A lysine on one of the target's loops sits between two aspartates of the starting antibody, forming a salt bridge with each. The target is a bacterial HicB family protein, and the binder is an antibody Fv, numbered sequentially along each chain. All structures and binding effects here are computed rather than measured, and may be mistaken.

Target: MTYKGYTGRVEFDDEAMTFHGEVIGIRDVVTFQGKTVNELEKAFHDSVDDYLDMCKSRGEEPEKPFSGSSW

Starting design: VH: EVQLLESGGGLEQPGGSLRLSCVVSGFTFSKYDMNWVRQAPGKGLEWVAIILYNGDDTYHADSVKGRFTISRDDSKNTLFLQMNNLRAEDTAVYYCTTDINNPDLAGLVFWGQGTLVTVSS VL: DIVMTQSPLSLPVSPGEPASISCRSTQSLPDGLPMLVDWYLQKPGQSPQLLIYLISKRASGVPDRFSGSGSGTYFTLKISRVEAEDFGVYYCVQSTEYPYTFGQGTKLEIK

In silico complex, binder last:
Amino acid sequence: MTYKGYTGRVEFDDEAMTFHGEVIGIRDVVTFQGKTVNELEKAFHDSVDDYLDMCKSRGEEPEKPFSGSSW
Amino acid sequence: EVQLLESGGGLEQPGGSLRLSCVVSGFTFSKYDMNWVRQAPGKGLEWVAIILYNGDDTYHADSVKGRFTISRDDSKNTLFLQMNNLRAEDTAVYYCTTDINNPDLAGLVFWGQGTLVTVSS
Amino acid sequence: DIVMTQSPLSLPVSPGEPASISCRSTQSLPDGLPMLVDWYLQKPGQSPQLLIYLISKRASGVPDRFSGSGSGTYFTLKISRVEAEDFGVYYCVQSTEYPYTFGQGTKLEIK
Repeated sequence: MTYKGYTGRVEFDDEAMTFHGEVIGIRDVVTFQGKTVNELEKAFHDSVDDYLDMCKSRGEEPEKPFSGSSW
Repeated sequence: EVQLLESGGGLEQPGGSLRLSCVVSGFTFSKYDMNWVRQAPGKGLEWVAIILYNGDDTYHADSVKGRFTISRDDSKNTLFLQMNNLRAEDTAVYYCTTDINNPDLAGLVFWGQGTLVTVSS
Repeated sequence: DIVMTQSPLSLPVSPGEPASISCRSTQSLPDGLPMLVDWYLQKPGQSPQLLIYLISKRASGVPDRFSGSGSGTYFTLKISRVEAEDFGVYYCVQSTEYPYTFGQGTKLEIK
């Protein structure tokens, strides 16, 4: 899933009965979860927005996700 | 022992309103997401709405959106369904249920016995 | 909305025979996410009861003659040896995306 240029990798945890996600391609650990796809997408968007807000409040530039190889 | 007891069903005219209640006992109601599911006579099951345990997040089926409102009162262990602008198609037995996606209730889903709503002129 | 389609809609069997019921969704979830499918049995005059959750996990107290399998858009409930108490209507449901959607039901009935 993607939001504001960030990519979330998701898997299902059947013991917790929830989807777990992590924003990939950045050094900071940004995670999110939800029991359905609807809640998972909301949590993903909120986590990216919170990361961006935190960077802004600290006067730091947010990392841009690595887009793979370029020529 | 877990019990879910629906009430508030009955006969109503199209355009009318009913409020369904589901009183819950035997578990900590405030920790669990709750659903309404309905079954028209001789027909299959249809999911109607869910309310999450935080009380702020609800989702409704498109067939009832804008007409029905799910709510809860955790102090009374009670789930509600406010049904406005009723249509003949809303005629069904209405069940309250716990949500399947509750990790503390993994492999357990509780259903009430249902309450009948009949909408006819 | 994800549509769940069951087959067959009616399944006459004799006690002791195996039974197999399929459930197919019209679409897959985005990003290759798994579809979480549950199975219910509704006996005449009763509320539905959970048999299988998370595609293949048996609910508490469900005999091991019931098994679930599947992935992607195709899911199966199997009864290895039908017992008298198994007759009724079986429903699959996806519980991964709102609205939750049920199949039409499969009536398991005495041949």

That lysine is target K35, and its partners are heavy D33 and D99. The light chain covers the target's hydrophobic V10, F12, M17 and F19, and its CDR3 meets target T36 through E39, where a loop enters a helix. The starting design is our first lead.

Q: What does light Y98S do?

A: It is predicted to diminish binding. This CDR3 tyrosine lies against target T36, N38 and E39, hydrogen bonding to the last two. With serine, the complex cannot be modelled reliably; its hydroxyl presumably cannot replace the ring's reach and surface. We keep tyrosine.

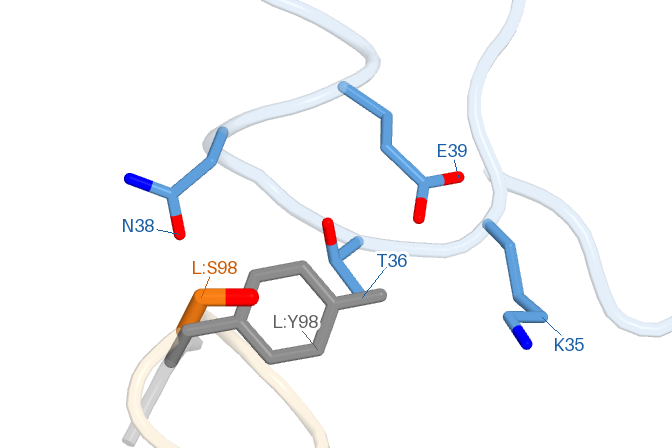
Light Y98S near target K35, T36, N38 and E39, with the old side chain gray, the new one orange and target residues blue. Dashes in these pictures mark polar contacts in a single prediction; the discussion ignores those that don't recur across predictions.

Q: What about heavy L52A + light L29T + light Y98F?

A: Predicted affinity decreases sharply, and the lead stands. Heavy L52 rests on target E39, light L29 grazes target V37, and phenylalanine lacks the hydroxyl of light Y98. No dependable pose emerges, and we cannot apportion blame.

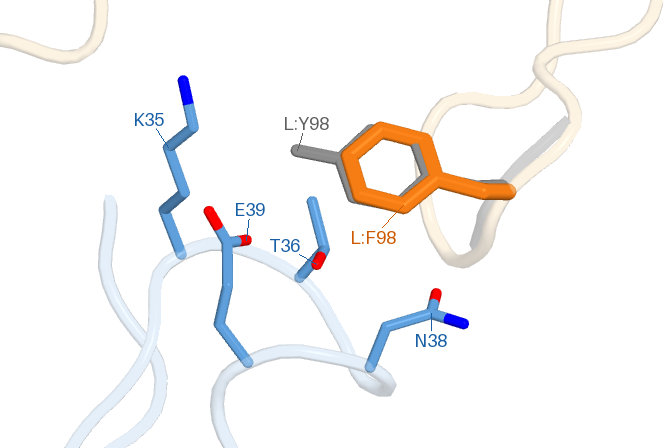
Light Y98F, laid onto the earlier pose, near target K35, T36, N38 and E39.

Q: How does light E97Y fare?

A: It is predicted to be advantageous and becomes the current lead. The CDR3 glutamate only brushes target V37 and N38, whereas tyrosine settles against V37. Light L29 gains target F19 and light L33 gains target E11, while light D31 loses its hydrogen bond to target M1 and light T96 leaves F19. Removing a charge beside a hydrophobic residue may be the benefit.

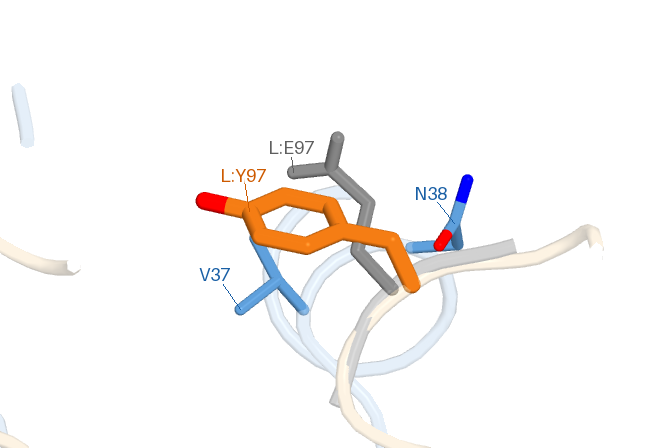
Light E97Y beside target V37 and N38.

Q: Does light Y53F make a difference?

A: It is predicted to be tolerated, without gain, so the lead is unchanged. Either ring at this framework position touches target M17, suggesting that the hydroxyl contributes little.

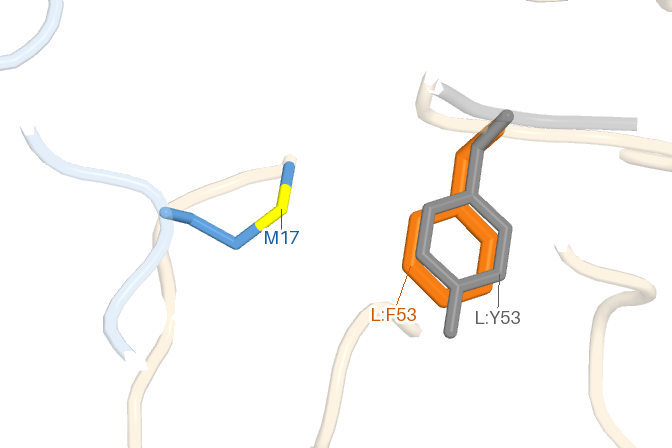
Light Y53F beside target M17.

Q: What follows from heavy D33Y + heavy D99Y + light Y100D?

A: The set is expected to hurt badly and is dropped. Both carboxylates paired with target K35 disappear, while light position 100, at the fringe of target K35 and T36, acquires one. Losing the salt bridges is a plausible cause, though the pose is too uncertain to tell.

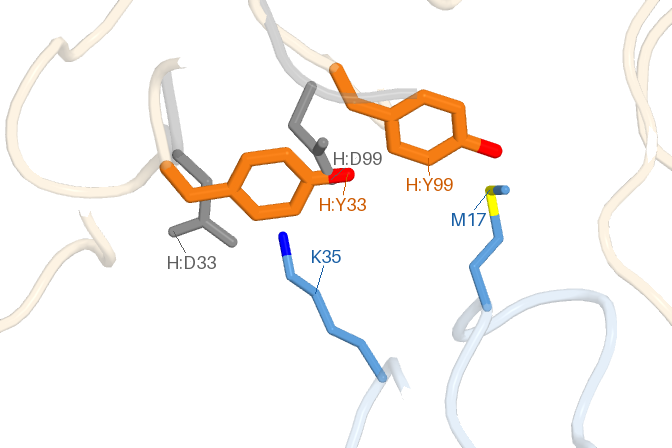
Heavy D33Y + D99Y, laid onto the earlier pose, near target M17 and K35.

Q: And heavy Y59P + heavy D99Q + light T96Q?

A: These are predicted to be very damaging, leaving the lead in place. Glutamine cannot reproduce the salt bridge from heavy D99 to target K35. Proline constrains heavy CDR2 near target E39, and light T96 shares a backbone hydrogen bond with target V37 that a longer side chain might disturb. With no reliable pose, each remains a suspect.

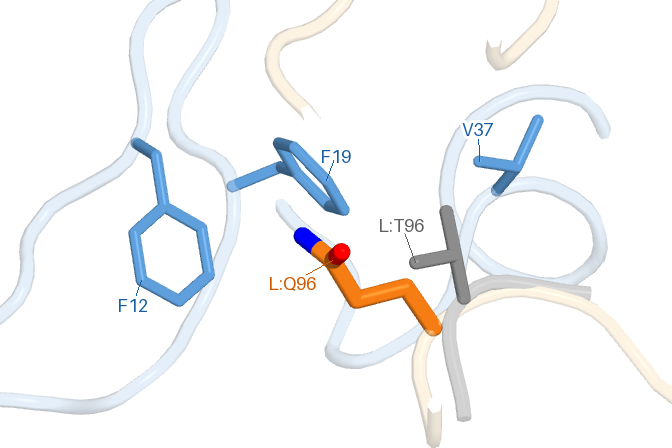
Light T96Q near target F12, F19 and V37.

Q: What happens with light L33M + P34W + K57H?

A: Predicted affinity decreases steeply, and we discard them. In the lead, light L33 covers target V10, E11 and F19, light P34 meets target F12, and light K57 pairs with target D14. Tryptophan may crowd the site, and mostly neutral histidine is a poor partner for aspartate, but no trustworthy pose confirms either idea.

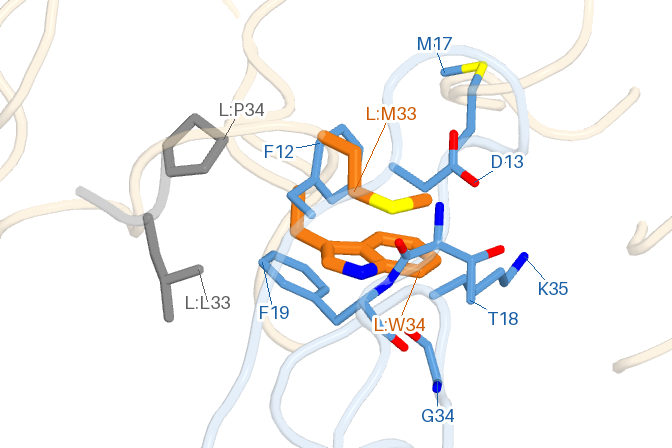
Light P34W + L33M, laid onto the earlier pose, near target F12, M17, F19 and neighbouring residues.

Q: What is the effect of light L29F?

A: It is expected to hurt, so leucine stays. Both side chains at this CDR1 position contact target F19 and V37, so the contacts do not explain the loss.

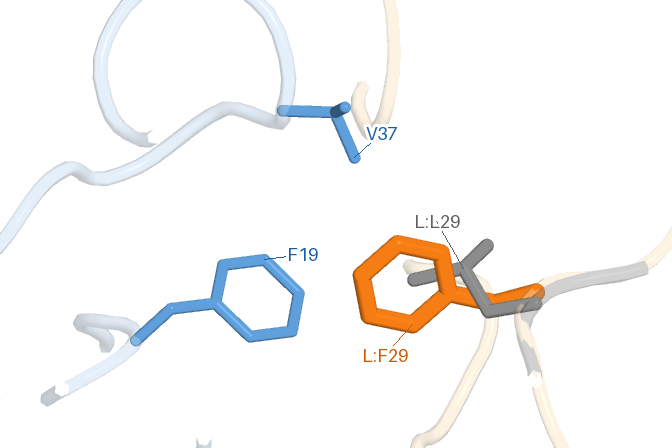
Light L29F beside target F19 and V37.

Q: How about heavy P103Y + light L29W + light L54W?

A: Together they are predicted to diminish binding and are set aside. Light W29 adds target L40, heavy position 103 shifts from target A16 to E15, and light position 54 trades target F12 and D14 for M17. Heavy D57 gains a salt bridge to target K42, but light K57 loses its bridge to D14. Extra bulk may rearrange the interface without improving its fit.

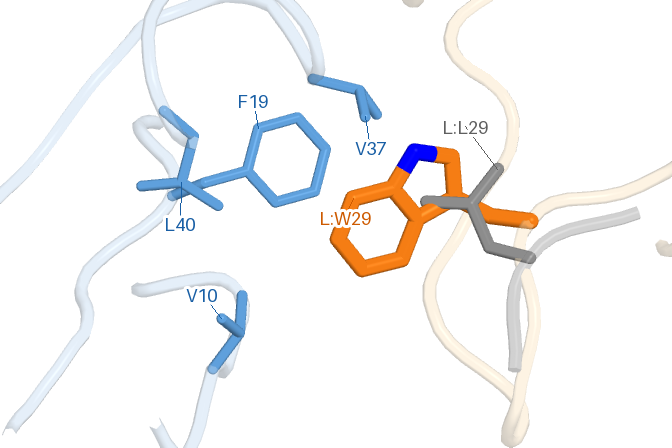
Light L29W among target V10, F19, V37 and L40.

Q: Where does light Y100Q take us?

A: Predicted affinity decreases, and tyrosine is retained. It only skims target K35 and T36, yet glutamine keeps no consistent contact, and light L29 loses target V37. The ring may help support the surrounding loops.

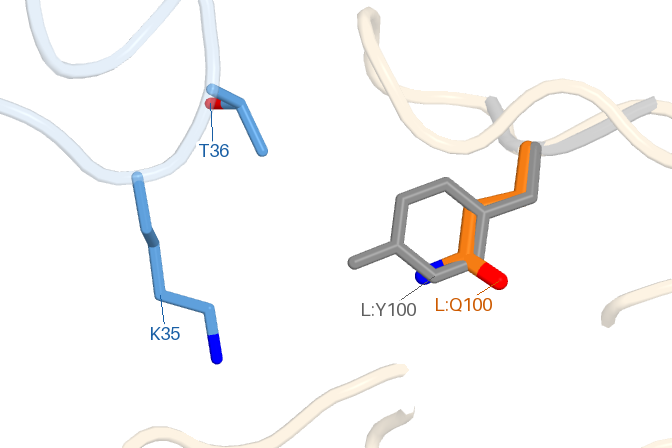
Light Y100Q near target K35 and T36.

Q: What comes of heavy D99E + heavy L105Q + light S95L?

A: This combination is predicted to boost binding and becomes the current lead. Heavy E99, one carbon longer, keeps the salt bridge to target K35 and also nestles against it. Heavy position 105 makes no lasting target contact either way, and light L95 only grazes target K35 and T36. Heavy A106 gains target M17 and heavy P103 moves from target A16 to E15, while light L29 and K57 lose packing with target V37 and D14, respectively. Glutamate is an appealing explanation, but is never tested alone.

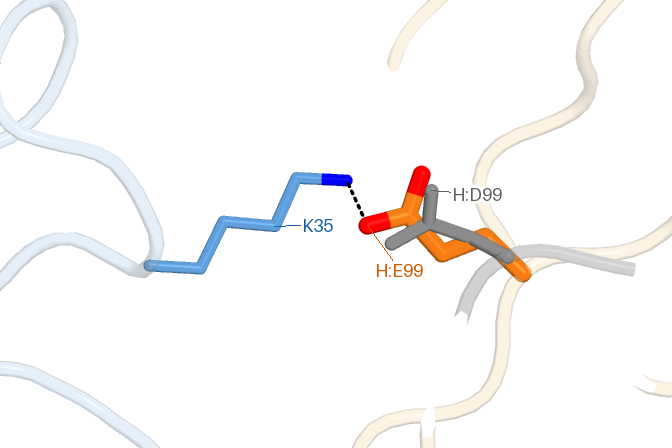
Heavy D99E beside target K35.

Q: What do light L36N + Y53N + Y98N do?

A: They are predicted to be severely damaging and go no further. Small polar amides replace light L36 on target F12 and F19, light Y53 on target M17, and light Y98 on target T36, N38 and E39. No convincing pose remains, probably because so much nonpolar surface is lost.

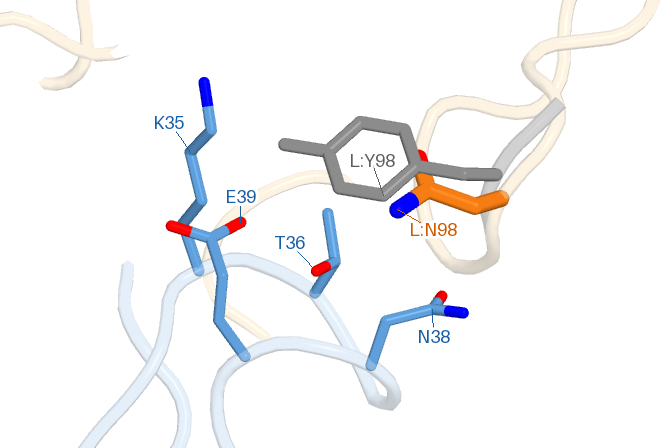
Light Y98N, laid onto the earlier pose, near target K35, T36, N38 and E39.

Q: And light L54E + T96R + Y98V?

A: A large loss of binding is predicted, so the lead holds. A charge replaces the leucine covering target F12 and M17, arginine arrives at the backbone link to target V37, and the tyrosine at target N38 and E39 goes. Any of these could contribute, and the pose is unresolved.

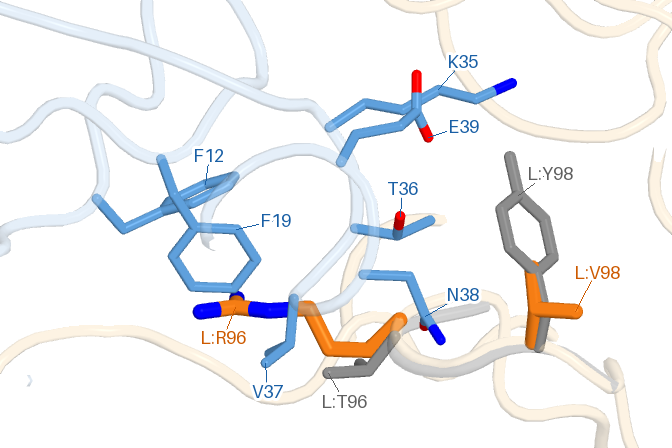
Light T96R + Y98V, laid onto the earlier pose, near target F12, F19 and K35 through E39.

Q: How do light L54F + K57R + Y97G compare?

A: They are predicted to be tolerated, about level with the lead, and are not adopted. Light F54 keeps target F12 and M17 and adds D14, which light R57 engages through a salt bridge and a backbone hydrogen bond. Glycine gives up the packing against target V37, though light L29 regains it. Gains and losses may cancel.

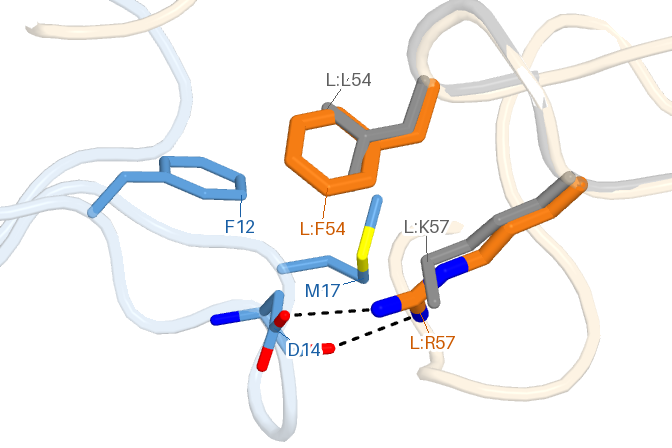
Light L54F + K57R near target F12, D14 and M17.

Q: What about light L33F + P34L + Y97L?

A: Predicted affinity hardly moves, and the lead stays. Light F33 spreads across target M1, V10, F19, V37 and L40, light L34 touches target F12 and F19, and light L97 keeps V37. However, light L29 loses F19. The patch seems to accept different hydrophobic side chains without rewarding broader contact.

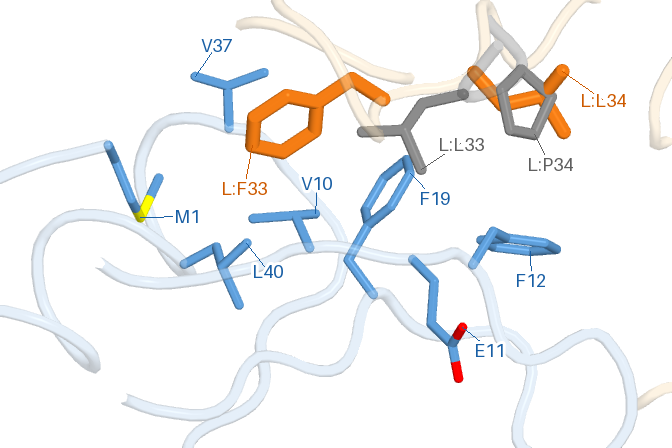
Light L33F + P34L near target M1, V10, E11, F12, F19, V37 and L40.

Q: What results from heavy Y59W + heavy N101P + light Y53F?

A: Predicted affinity increases, making this the current lead. Heavy W59 lies against target N38, where tyrosine merely brushed E39. Heavy P101 stays at the edge of target A16 and M17 and might stiffen CDR3. Light F53 loosens on M17, and light L36 loses target F19. Since light Y53F was neutral earlier, the heavy edits are likelier contributors, though we cannot separate them.

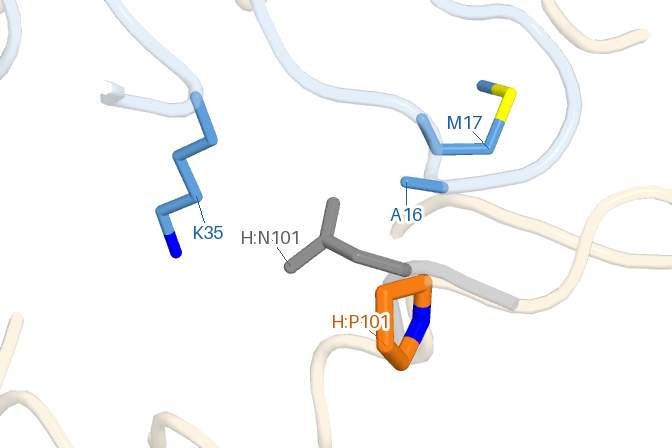
Heavy N101P near target A16, M17 and K35.

Q: Does heavy N102G change anything?

A: It is expected neither to help nor to hurt, and is not kept. Asparagine grazes target M17, glycine grazes E15 and M17, and light L36 recovers target F19. This CDR3 side chain appears dispensable.

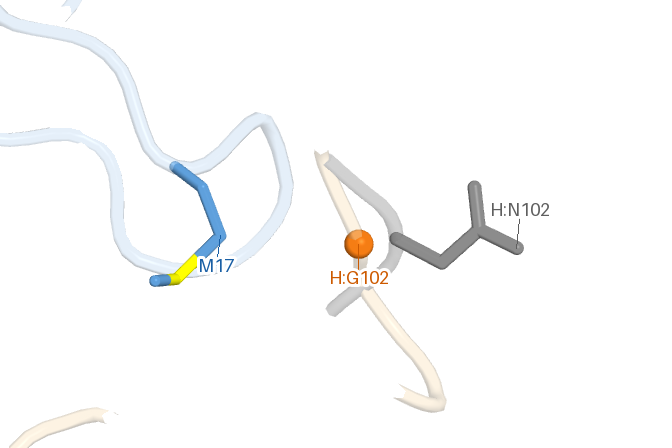
Heavy N102G near target M17.

The best design overall carries heavy Y59W + D99E + N101P + L105Q and light Y53F + S95L + E97Y. It is predicted to bind far better than the start, with moderate confidence in its interface.

Final design: VH: EVQLLESGGGLEQPGGSLRLSCVVSGFTFSKYDMNWVRQAPGKGLEWVAIILYNGDDTWHADSVKGRFTISRDDSKNTLFLQMNNLRAEDTAVYYCTTEIPNPDQAGLVFWGQGTLVTVSS VL: DIVMTQSPLSLPVSPGEPASISCRSTQSLPDGLPMLVDWYLQKPGQSPQLLIFLISKRASGVPDRFSGSGSGTYFTLKISRVEAEDFGVYYCVQLTYYPYTFGQGTKLEIK

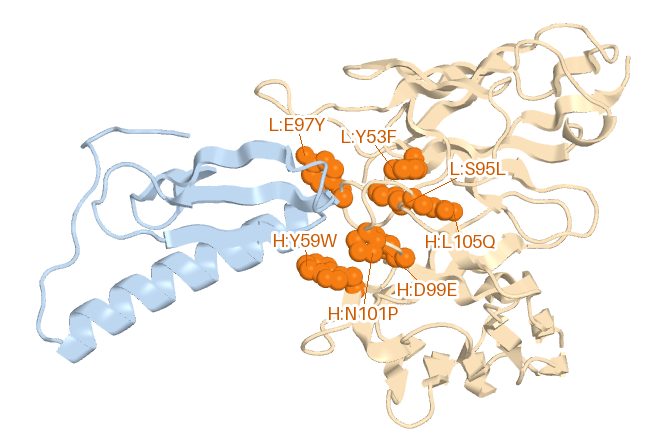
The final complex, with the target pale blue, the binder pale orange and side chains that differ from the start as orange spheres.

So what does this target want? The predictions favor acids at heavy 33 and 99 around target K35, and a positive partner for target D14 at light 57. They favor tyrosine at light 98 against target T36, N38 and E39, next to the backbone hydrogen bond from light T96 to target V37. An uncharged residue suits light 97, and tryptophan at heavy 59 may help by covering target N38. Over target V10, F12, M17 and F19, they favor hydrophobic side chains at light 29, 33, 34, 36 and 54.

The predictions argue against shrinking light Y98, putting a large ring at light 29, or replacing light Y100 with glutamine. On evidence from combined edits only, they also discourage removing the acids around K35, lengthening light T96, or bringing polar groups onto the hydrophobic patch. More contact alone does not ensure better predicted binding.